# Editing a minibinder against a BolA family regulator

A histidine sits on a loop just ahead of a strand in this target, a BolA family transcriptional regulator from Rhodospirillales. It offers a binder both a ring to lean on and backbone atoms for hydrogen bonding. The starting design is a helical minibinder of 84 residues.

Target: MTMESIGNTMGMAETIDGKLRTGLSPSNLVVVDDSHHHVGHAGHREGGESHFSVTVVSEKFAGVNRVNRQRMVHELLKDELASTIHALQIKANTPGEVLLGEVISE

Starting binder: MSEREVVRRSLAKLRRYLRMINNGEYLSRADAISAEARLFVLIVGEDVKLGEEVYDAVQNNPDDQEKIKKALKKGIKKAIAAFA

Modelled complex:
Amino acid sequence: MTMESIGNTMGMAETIDGKLRTGLSPSNLVVVDDSHHHVGHAGHREGGESHFSVTVVSEKFAGVNRVNRQRMVHELLKDELASTIHALQIKANTPGEVLLGEVISE
Amino acid sequence: MSEREVVRRSLAKLRRYLRMINNGEYLSRADAISAEARLFVLIVGEDVKLGEEVYDAVQNNPDDQEKIKKALKKGIKKAIAAFA
Repeated sequence: MTMESIGNTMGMAETIDGKLRTGLSPSNLVVVDDSHHHVGHAGHREGGESHFSVTVVSEKFAGVNRVNRQRMVHELLKDELASTIHALQIKANTPGEVLLGEVISE
Repeated sequence: MSEREVVRRSLAKLRRYLRMINNGEYLSRADAISAEARLFVLIVGEDVKLGEEVYDAVQNNPDDQEKIKKALKKGIKKAIAAFA
């Protein structure tokens, strides 16, 4: 398994992963630290910008519209969003949506 | 951290973005996503139409600064009124 982040093994990516697994029981979850892609943005001068991209596949999203899927993830991570996470991009789908090629751009 | 501190920090960031919008400044992609996330933390979808407007502007119209700024300004003003 080479998916473990060397630069953030005990850090925010692992925290996000753990909280989302507990709250959403996902069939697939990928957390990526994208901070290096956003150096130089207006918020950068605040002592670092943490940008994460989350791809999460969960049956708990069934029947849940795009805004409410965002709310589900944001509520699980609200402490981190208030402290460490500057930006969080979320792609949230059900397993059925992934299998049918109906990935919702979110 | 306490819920009060979450609110305080989120509002501080949102006030900065509101100032940028009012000054006609360009909002980077990261800024727009950051503002969106804070609004979803603070107003939590009690205003479903506003939540949908913010999501649509930021996620589905990333190159439309006017639409993004309009939606974010509306959301930020609501959050300030609710928590300030």

The binder's second helix lies against that histidine, target His86, and the helix bearing target His74. All structures and outcomes here are computed, and none is measured. Each step edits the parent, meaning the best binder so far.

## Step 1: p.Ala37Asn + p.Gln59Phe

Binder Ala37, in helix 2, rests against target His74 and Leu81, while Gln59, in helix 3, hydrogen-bonds to target Gln89. The modelled interface improves greatly, and this becomes the parent. Asn37 contacts target Leu81 and Leu88 and bonds to the Leu88 backbone, whereas Phe59 only grazes target Gln70 and Gln89. An amide satisfying strand backbone is a plausible cause, though neither edit is tested alone.

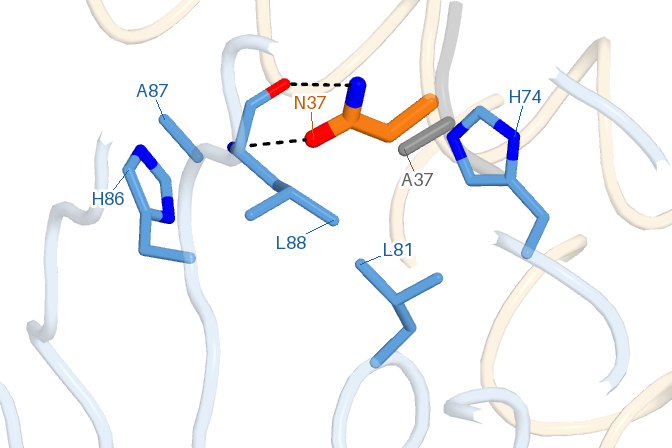
p.Ala37Asn near target His74, Leu81 and Leu88, with the old side chain gray, the new one orange and target residues blue. The close-ups each come from a single predicted structure, whose polar contacts are dashed; the discussion ignores those that don't recur across predictions.

## Step 2: p.Arg9Ala + p.Lys13Arg

In binder helix 1, Arg9 lies against target Ala82, and Lys13 brushes target Ile85 and His86. Predicted binding is weaker, so the parent stays. Arg13 gains a hydrogen bond to His86, but Ala9 hardly reaches Ala82, and that lost packing may outweigh the bond.

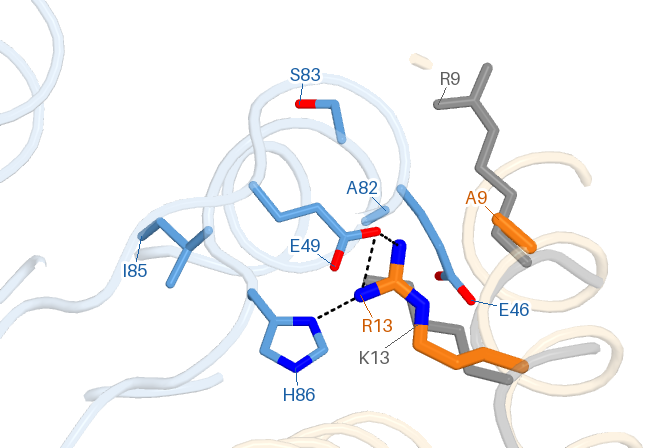
p.Arg9Ala and p.Lys13Arg with target Ala82, Ile85 and His86.

## Step 3: p.Phe40Trp + p.Gly45Ala

Binder Phe40 covers target Val67, Gln70 and His74; Gly45, in the following loop, skims target Arg71. The modelled interface deteriorates, and both edits are dropped. Trp40 loses Gln70, Ala45 adds no real contact, and binder Asp31 now sits near the like-charged target Glu49. The larger ring may fit this helix face less well.

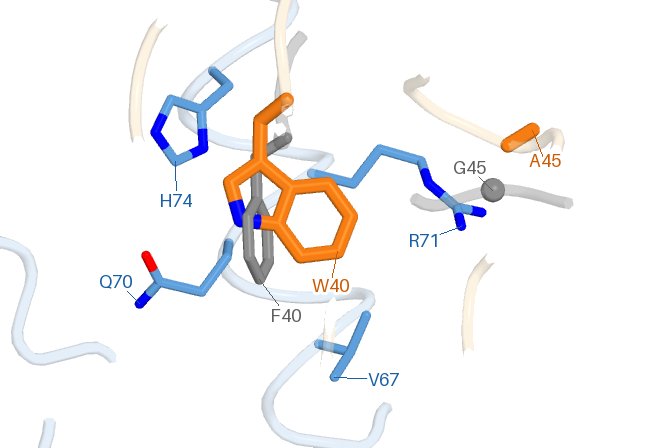
p.Phe40Trp and p.Gly45Ala with target Val67, Gln70, Arg71 and His74.

## Step 4: p.Ser10Leu + p.Ala30Tyr

Binder Ser10 has no lasting target contact, and Ala30, early in helix 2, only brushes target His51, His86 and Ala87. The model finds this pair more likely to bind, making it the parent. Leu10 settles against target Leu81 and Ala82, and Tyr30 against His51 and Ala87. Either could help by covering exposed surface, and leucine is a natural match for its nonpolar partners.

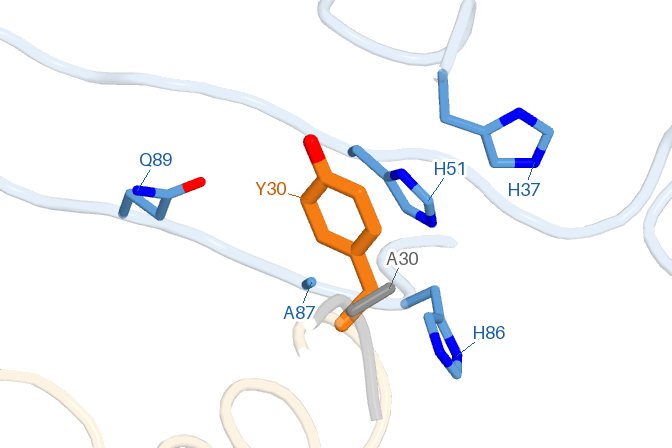
p.Ala30Tyr with target His51, His86 and Ala87.

## Step 5: p.Leu10Asp + p.Ile33Val

Binder Leu10 holds that Leu81 and Ala82 patch, while Ile33 lies on target Ala87 and Gln89. Predicted binding is much weaker, and the parent stands. Val33 keeps the strand contacts and adds target Leu88, but Asp10 makes no steady contact, and binder Glu3 loses its salt bridge to target Lys78. A carboxylate facing a hydrophobic patch is the likelier problem.

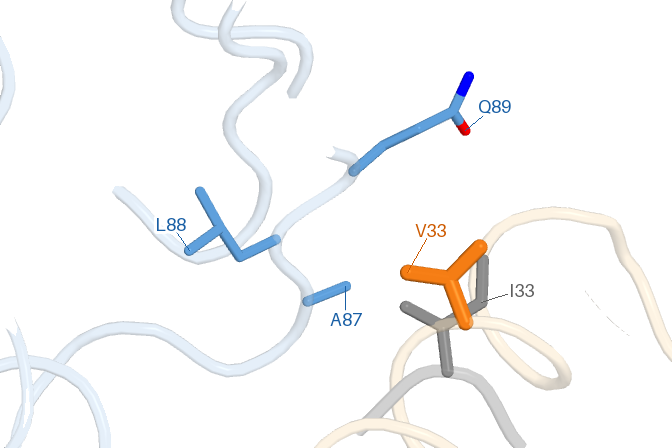
p.Ile33Val with target Ala87, Leu88 and Gln89.

## Step 6: p.Ser34Phe + p.Tyr55Gln

Binder Ser34 nestles against target His86 and bonds to its backbone; Tyr55, in helix 3, leans on target Arg66 and Gln70. The modelled interface deteriorates sharply, so neither edit is kept. The model cannot place this binder reliably, leaving no contacts to read. Phenylalanine lacks serine's hydroxyl and may crowd the loop, while glutamine gives up an aromatic surface.

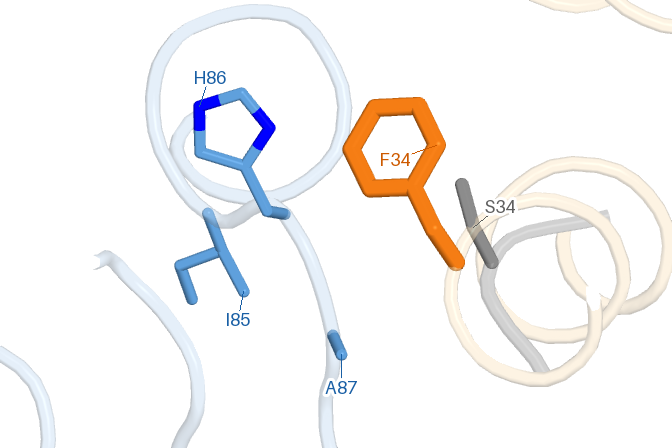
p.Ser34Phe with target Ile85, His86 and Ala87.

## Step 7: p.Met1Val + p.Ile33Glu + p.Val41Thr

The binder's terminal Met1 touches target Ala82, Ile33 covers target Ala87 and Gln89, and Val41 meets target His74 and Lys78. By the model, this variant is far less likely to bind, and it is discarded. Val1 merely grazes target Asp79, Glu33 trades strand packing for a hydrogen bond to target His51, and Thr41 loses His74. The combined loss of nonpolar contact probably matters.

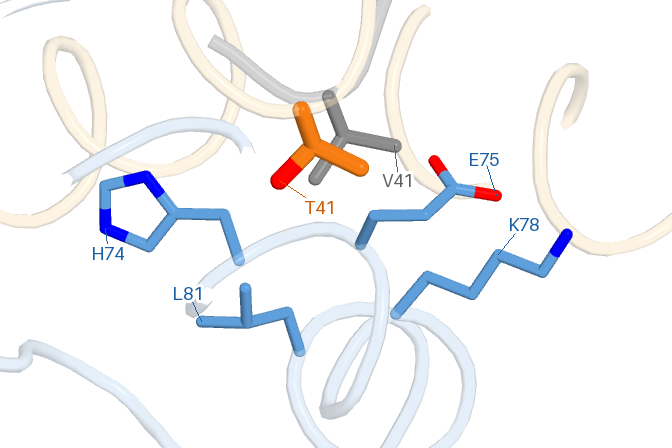
p.Val41Thr with target His74, Lys78 and Leu81.

## Step 8: p.Lys13Arg + p.Tyr17Arg

In this parent, binder Lys13 hydrogen-bonds to target His86, which Tyr17 just skims. Predicted binding weakens, leaving the parent in place. Arg13 turns to the backbone of target Ser83 and Ile85, Arg17 stays marginal, and binder Asp31 loses its bond to His86. Disturbed bonding around that histidine may be responsible.

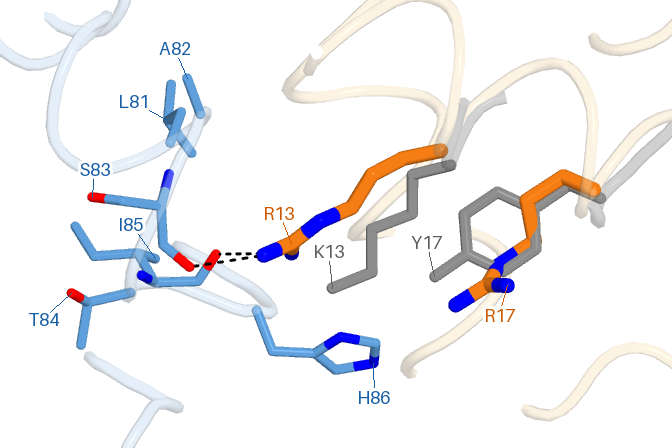
p.Lys13Arg and p.Tyr17Arg with target Ser83, Ile85 and His86.

## Step 9: p.Val6Ile + p.Leu10Met + p.Tyr30Asp

Binder Val6 contacts target Lys78, Asp79 and Ala82, Leu10 contacts target Leu81 and Ala82, and Tyr30 contacts target His51 and Ala87. The modelled interface is essentially unchanged, and the parent is retained. Ile6 and Met10 cover much the same patch, while Asp30 touches and hydrogen-bonds to His51. Helix 1 seems to tolerate hydrophobic swaps, and the ring at 30 looks dispensable.

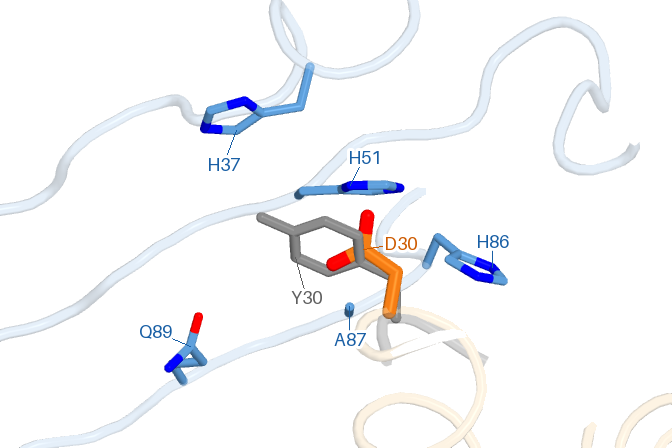
p.Tyr30Asp with target His51, His86 and Ala87.

## Step 10: p.Arg9Phe + p.Val41Tyr

Binder Arg9 rests on target Ala82, and Val41 on target His74 and Lys78. Predicted binding is far weaker, so the pair is set aside. No trustworthy docked arrangement emerges. Either ring might disrupt the fit, but contacts cannot tell us which.

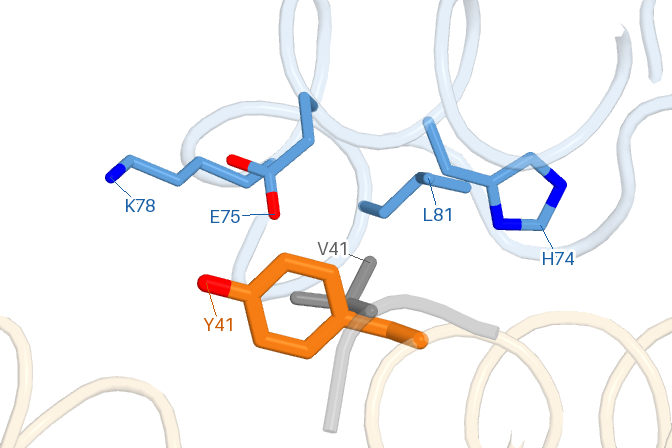
p.Val41Tyr with target His74, Lys78 and Leu81.

## Step 11: p.Ile33Ser + p.Ser34Asn

Binder Ile33 covers target Ala87 and Gln89, next to Ser34 and its bond to the target His86 backbone. The modelled interface deteriorates severely, and the parent stays. Again the binder's placement is uncertain. Plausibly, Ser33 offers the strand too little nonpolar surface, or Asn34 is too large for serine's spot.

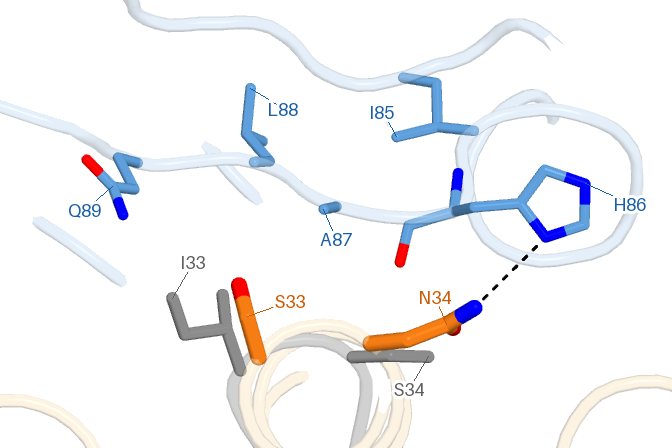
p.Ile33Ser and p.Ser34Asn with target His86, Ala87 and Gln89.

## Step 12: p.Tyr30Asp + p.Val44Phe + p.Gly45Lys

Binder Tyr30 lies on target His51 and Ala87. In the loop, Val44 brushes target Val67 and Arg71, and Gly45 brushes Arg71. Predicted binding is stronger, and all three edits enter the parent. Lys45 now lies along Arg71, which also bonds to the backbone of binder Ile43. Phe44 makes only glancing contacts, and Asp30 sits near the like-charged target Glu49. The gain probably comes from the loop, since Asp30 brought no evident benefit in step 9.

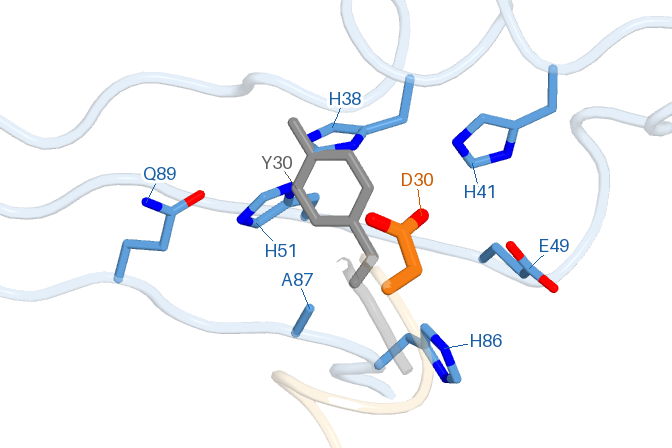
p.Tyr30Asp with target Glu49, His51 and Ala87.

## Step 13: p.Val6Ile + p.Asp30Asn

Binder Val6 touches target Lys78, Asp79 and Ala82, while Asp30 neighbours target Glu49. By the model, binding is about as likely as before, so the parent holds. Ile6 keeps the same partners, and neutral Asn30 skims target His51, His86 and Ala87. The like-charge pairing apparently costs little.

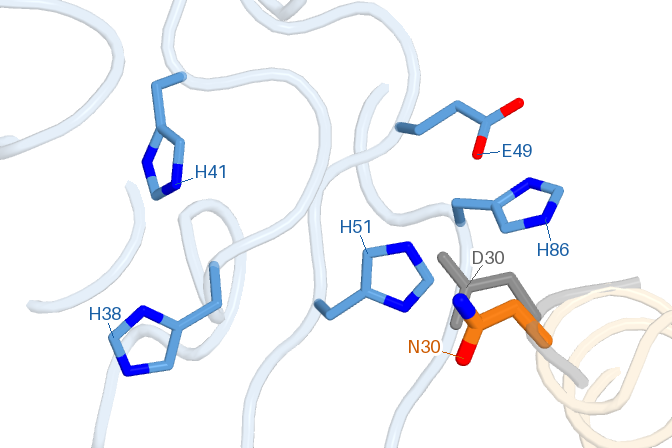
p.Asp30Asn with target Glu49, His51 and His86.

## Step 14: p.Arg9Ile + p.Asp30Thr

Binder Arg9 leans on target Ala82, and Asp30 is still close to target Glu49. Predicted binding stays level, and neither edit is adopted. Ile9 preserves the Ala82 contact, suggesting that packing matters more there than charge. The Thr30 backbone bonds to target His86, without obvious benefit.

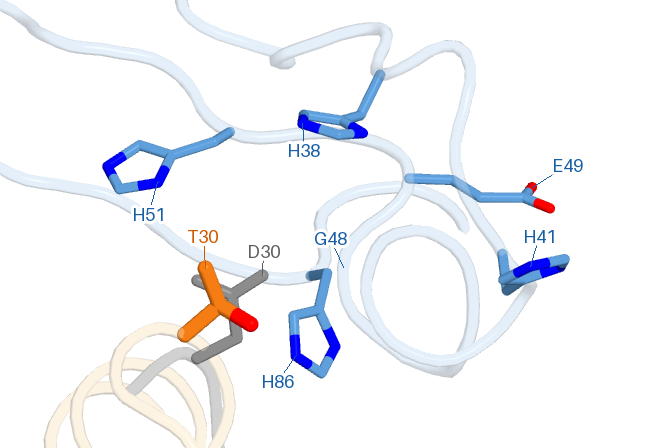
p.Asp30Thr with target Glu49, His51 and His86.

## Step 15: p.Arg38Lys + p.Phe44Glu

Binder Arg38 bonds to the backbone of target Leu81, Ile85 and His86 and rests against Leu81; Phe44 grazes target Val67, Asn68 and Arg71. The modelled interface deteriorates, and the parent is kept. Lys38 retains the Ile85 and His86 bonds but loses Leu81, as does binder Leu10. Glu44 forms no salt bridge with Arg71. Lysine's amine probably cannot span the backbone as arginine's broad guanidinium does.

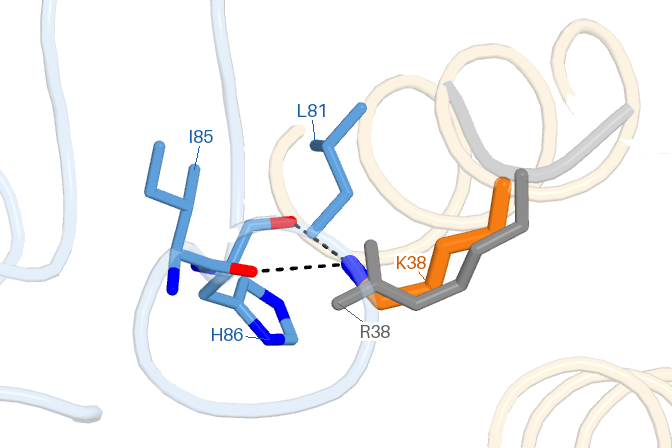
p.Arg38Lys with target Leu81, Ile85 and His86.

## Step 16: p.Glu3Lys + p.Phe44Tyr

Binder Glu3 forms a salt bridge with target Lys78, and Phe44 lightly touches the surface around target Arg71. The model rates this variant much less likely to bind, and it goes no further. Lys3 finds no stable partner. The Tyr44 backbone bonds to Arg71, but binder Phe40, Val41 and Lys45 lose their contacts with it. Charge reversal opposite Lys78 is a reasonable suspect, as is the rearrangement around Arg71.

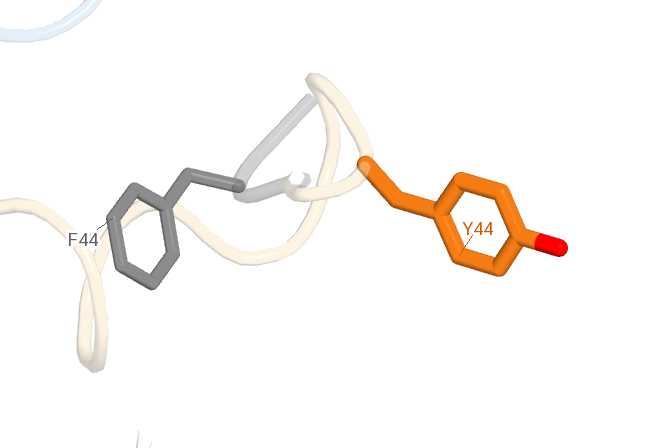
p.Phe44Tyr with the old binder laid onto the new pose and no target residue near enough to draw.

## Step 17: p.Val41Tyr + p.Tyr55Ser

Binder Val41 contacts target His74 and Lys78 and bonds through its backbone to target Arg71; Tyr55 covers target Arg66 and Gln70. Predicted binding is much weaker, so both edits are left out. Tyr41 keeps its partners and adds target Glu75, but Ser55 retains only faint contact, and binder Asn37 loses its bond to His74. Losing the ring at 55 may hurt, as in step 6, though Tyr41 also featured in the poor result of step 10.

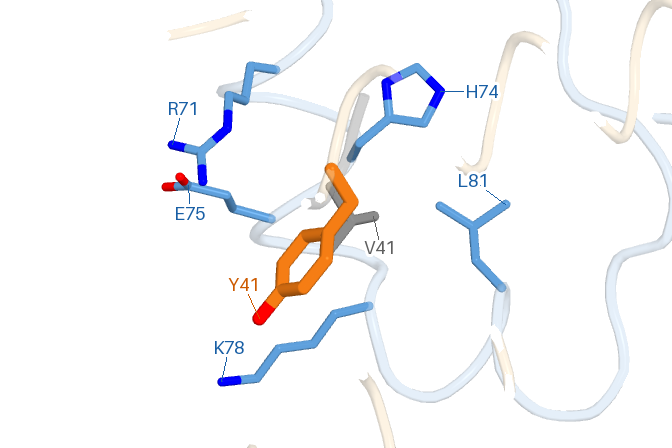
p.Val41Tyr with target Arg71, His74, Glu75 and Lys78.

## What this target wants

The best design comes from step 12 and carries p.Ser10Leu + p.Ala30Asp + p.Ala37Asn + p.Val44Phe + p.Gly45Lys + p.Gln59Phe. Its modelled interface is confident and greatly improved over the start.

Final binder: MSEREVVRRLLAKLRRYLRMINNGEYLSRDDAISAENRLFVLIFKEDVKLGEEVYDAVFNNPDDQEKIKKALKKGIKKAIAAFA

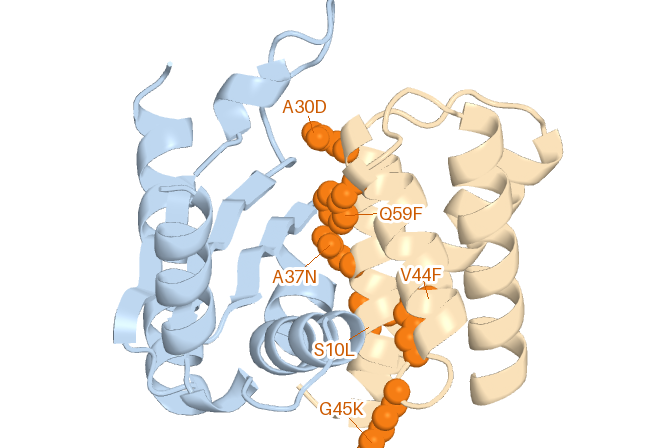
The final complex, target pale blue and binder pale orange, with side chains that differ from the start as orange spheres.

Edits always came in groups, so individual preferences are inferred. The predictions favor a helix 2 that hydrogen-bonds to the target's backbone, with binder Ser34 at His86, Asn37 at Leu88, and Arg38 spanning Leu81, Ile85 and His86. Around these they favor nonpolar cover, with binder Ile33 on the target strand and Phe40 and Val41 on the His74 helix.

On the flanks, they favor hydrophobic side chains at binder positions 6 and 10 over the target's Lys78 to Ala82 stretch, and enough reach at 9 to touch Ala82. They also favor binder Glu3 opposite target Lys78, Tyr55 over target Arg66 and Gln70, and the Phe44 and Lys45 loop beside target Arg71. Binder position 30 accepts varied side chains.

The changes to avoid, by the model, are a positive charge at binder position 3, an acid at 10, polar residues at 33, extra bulk at 34, 40 or 41, lysine at 38, and loss of the ring at 55.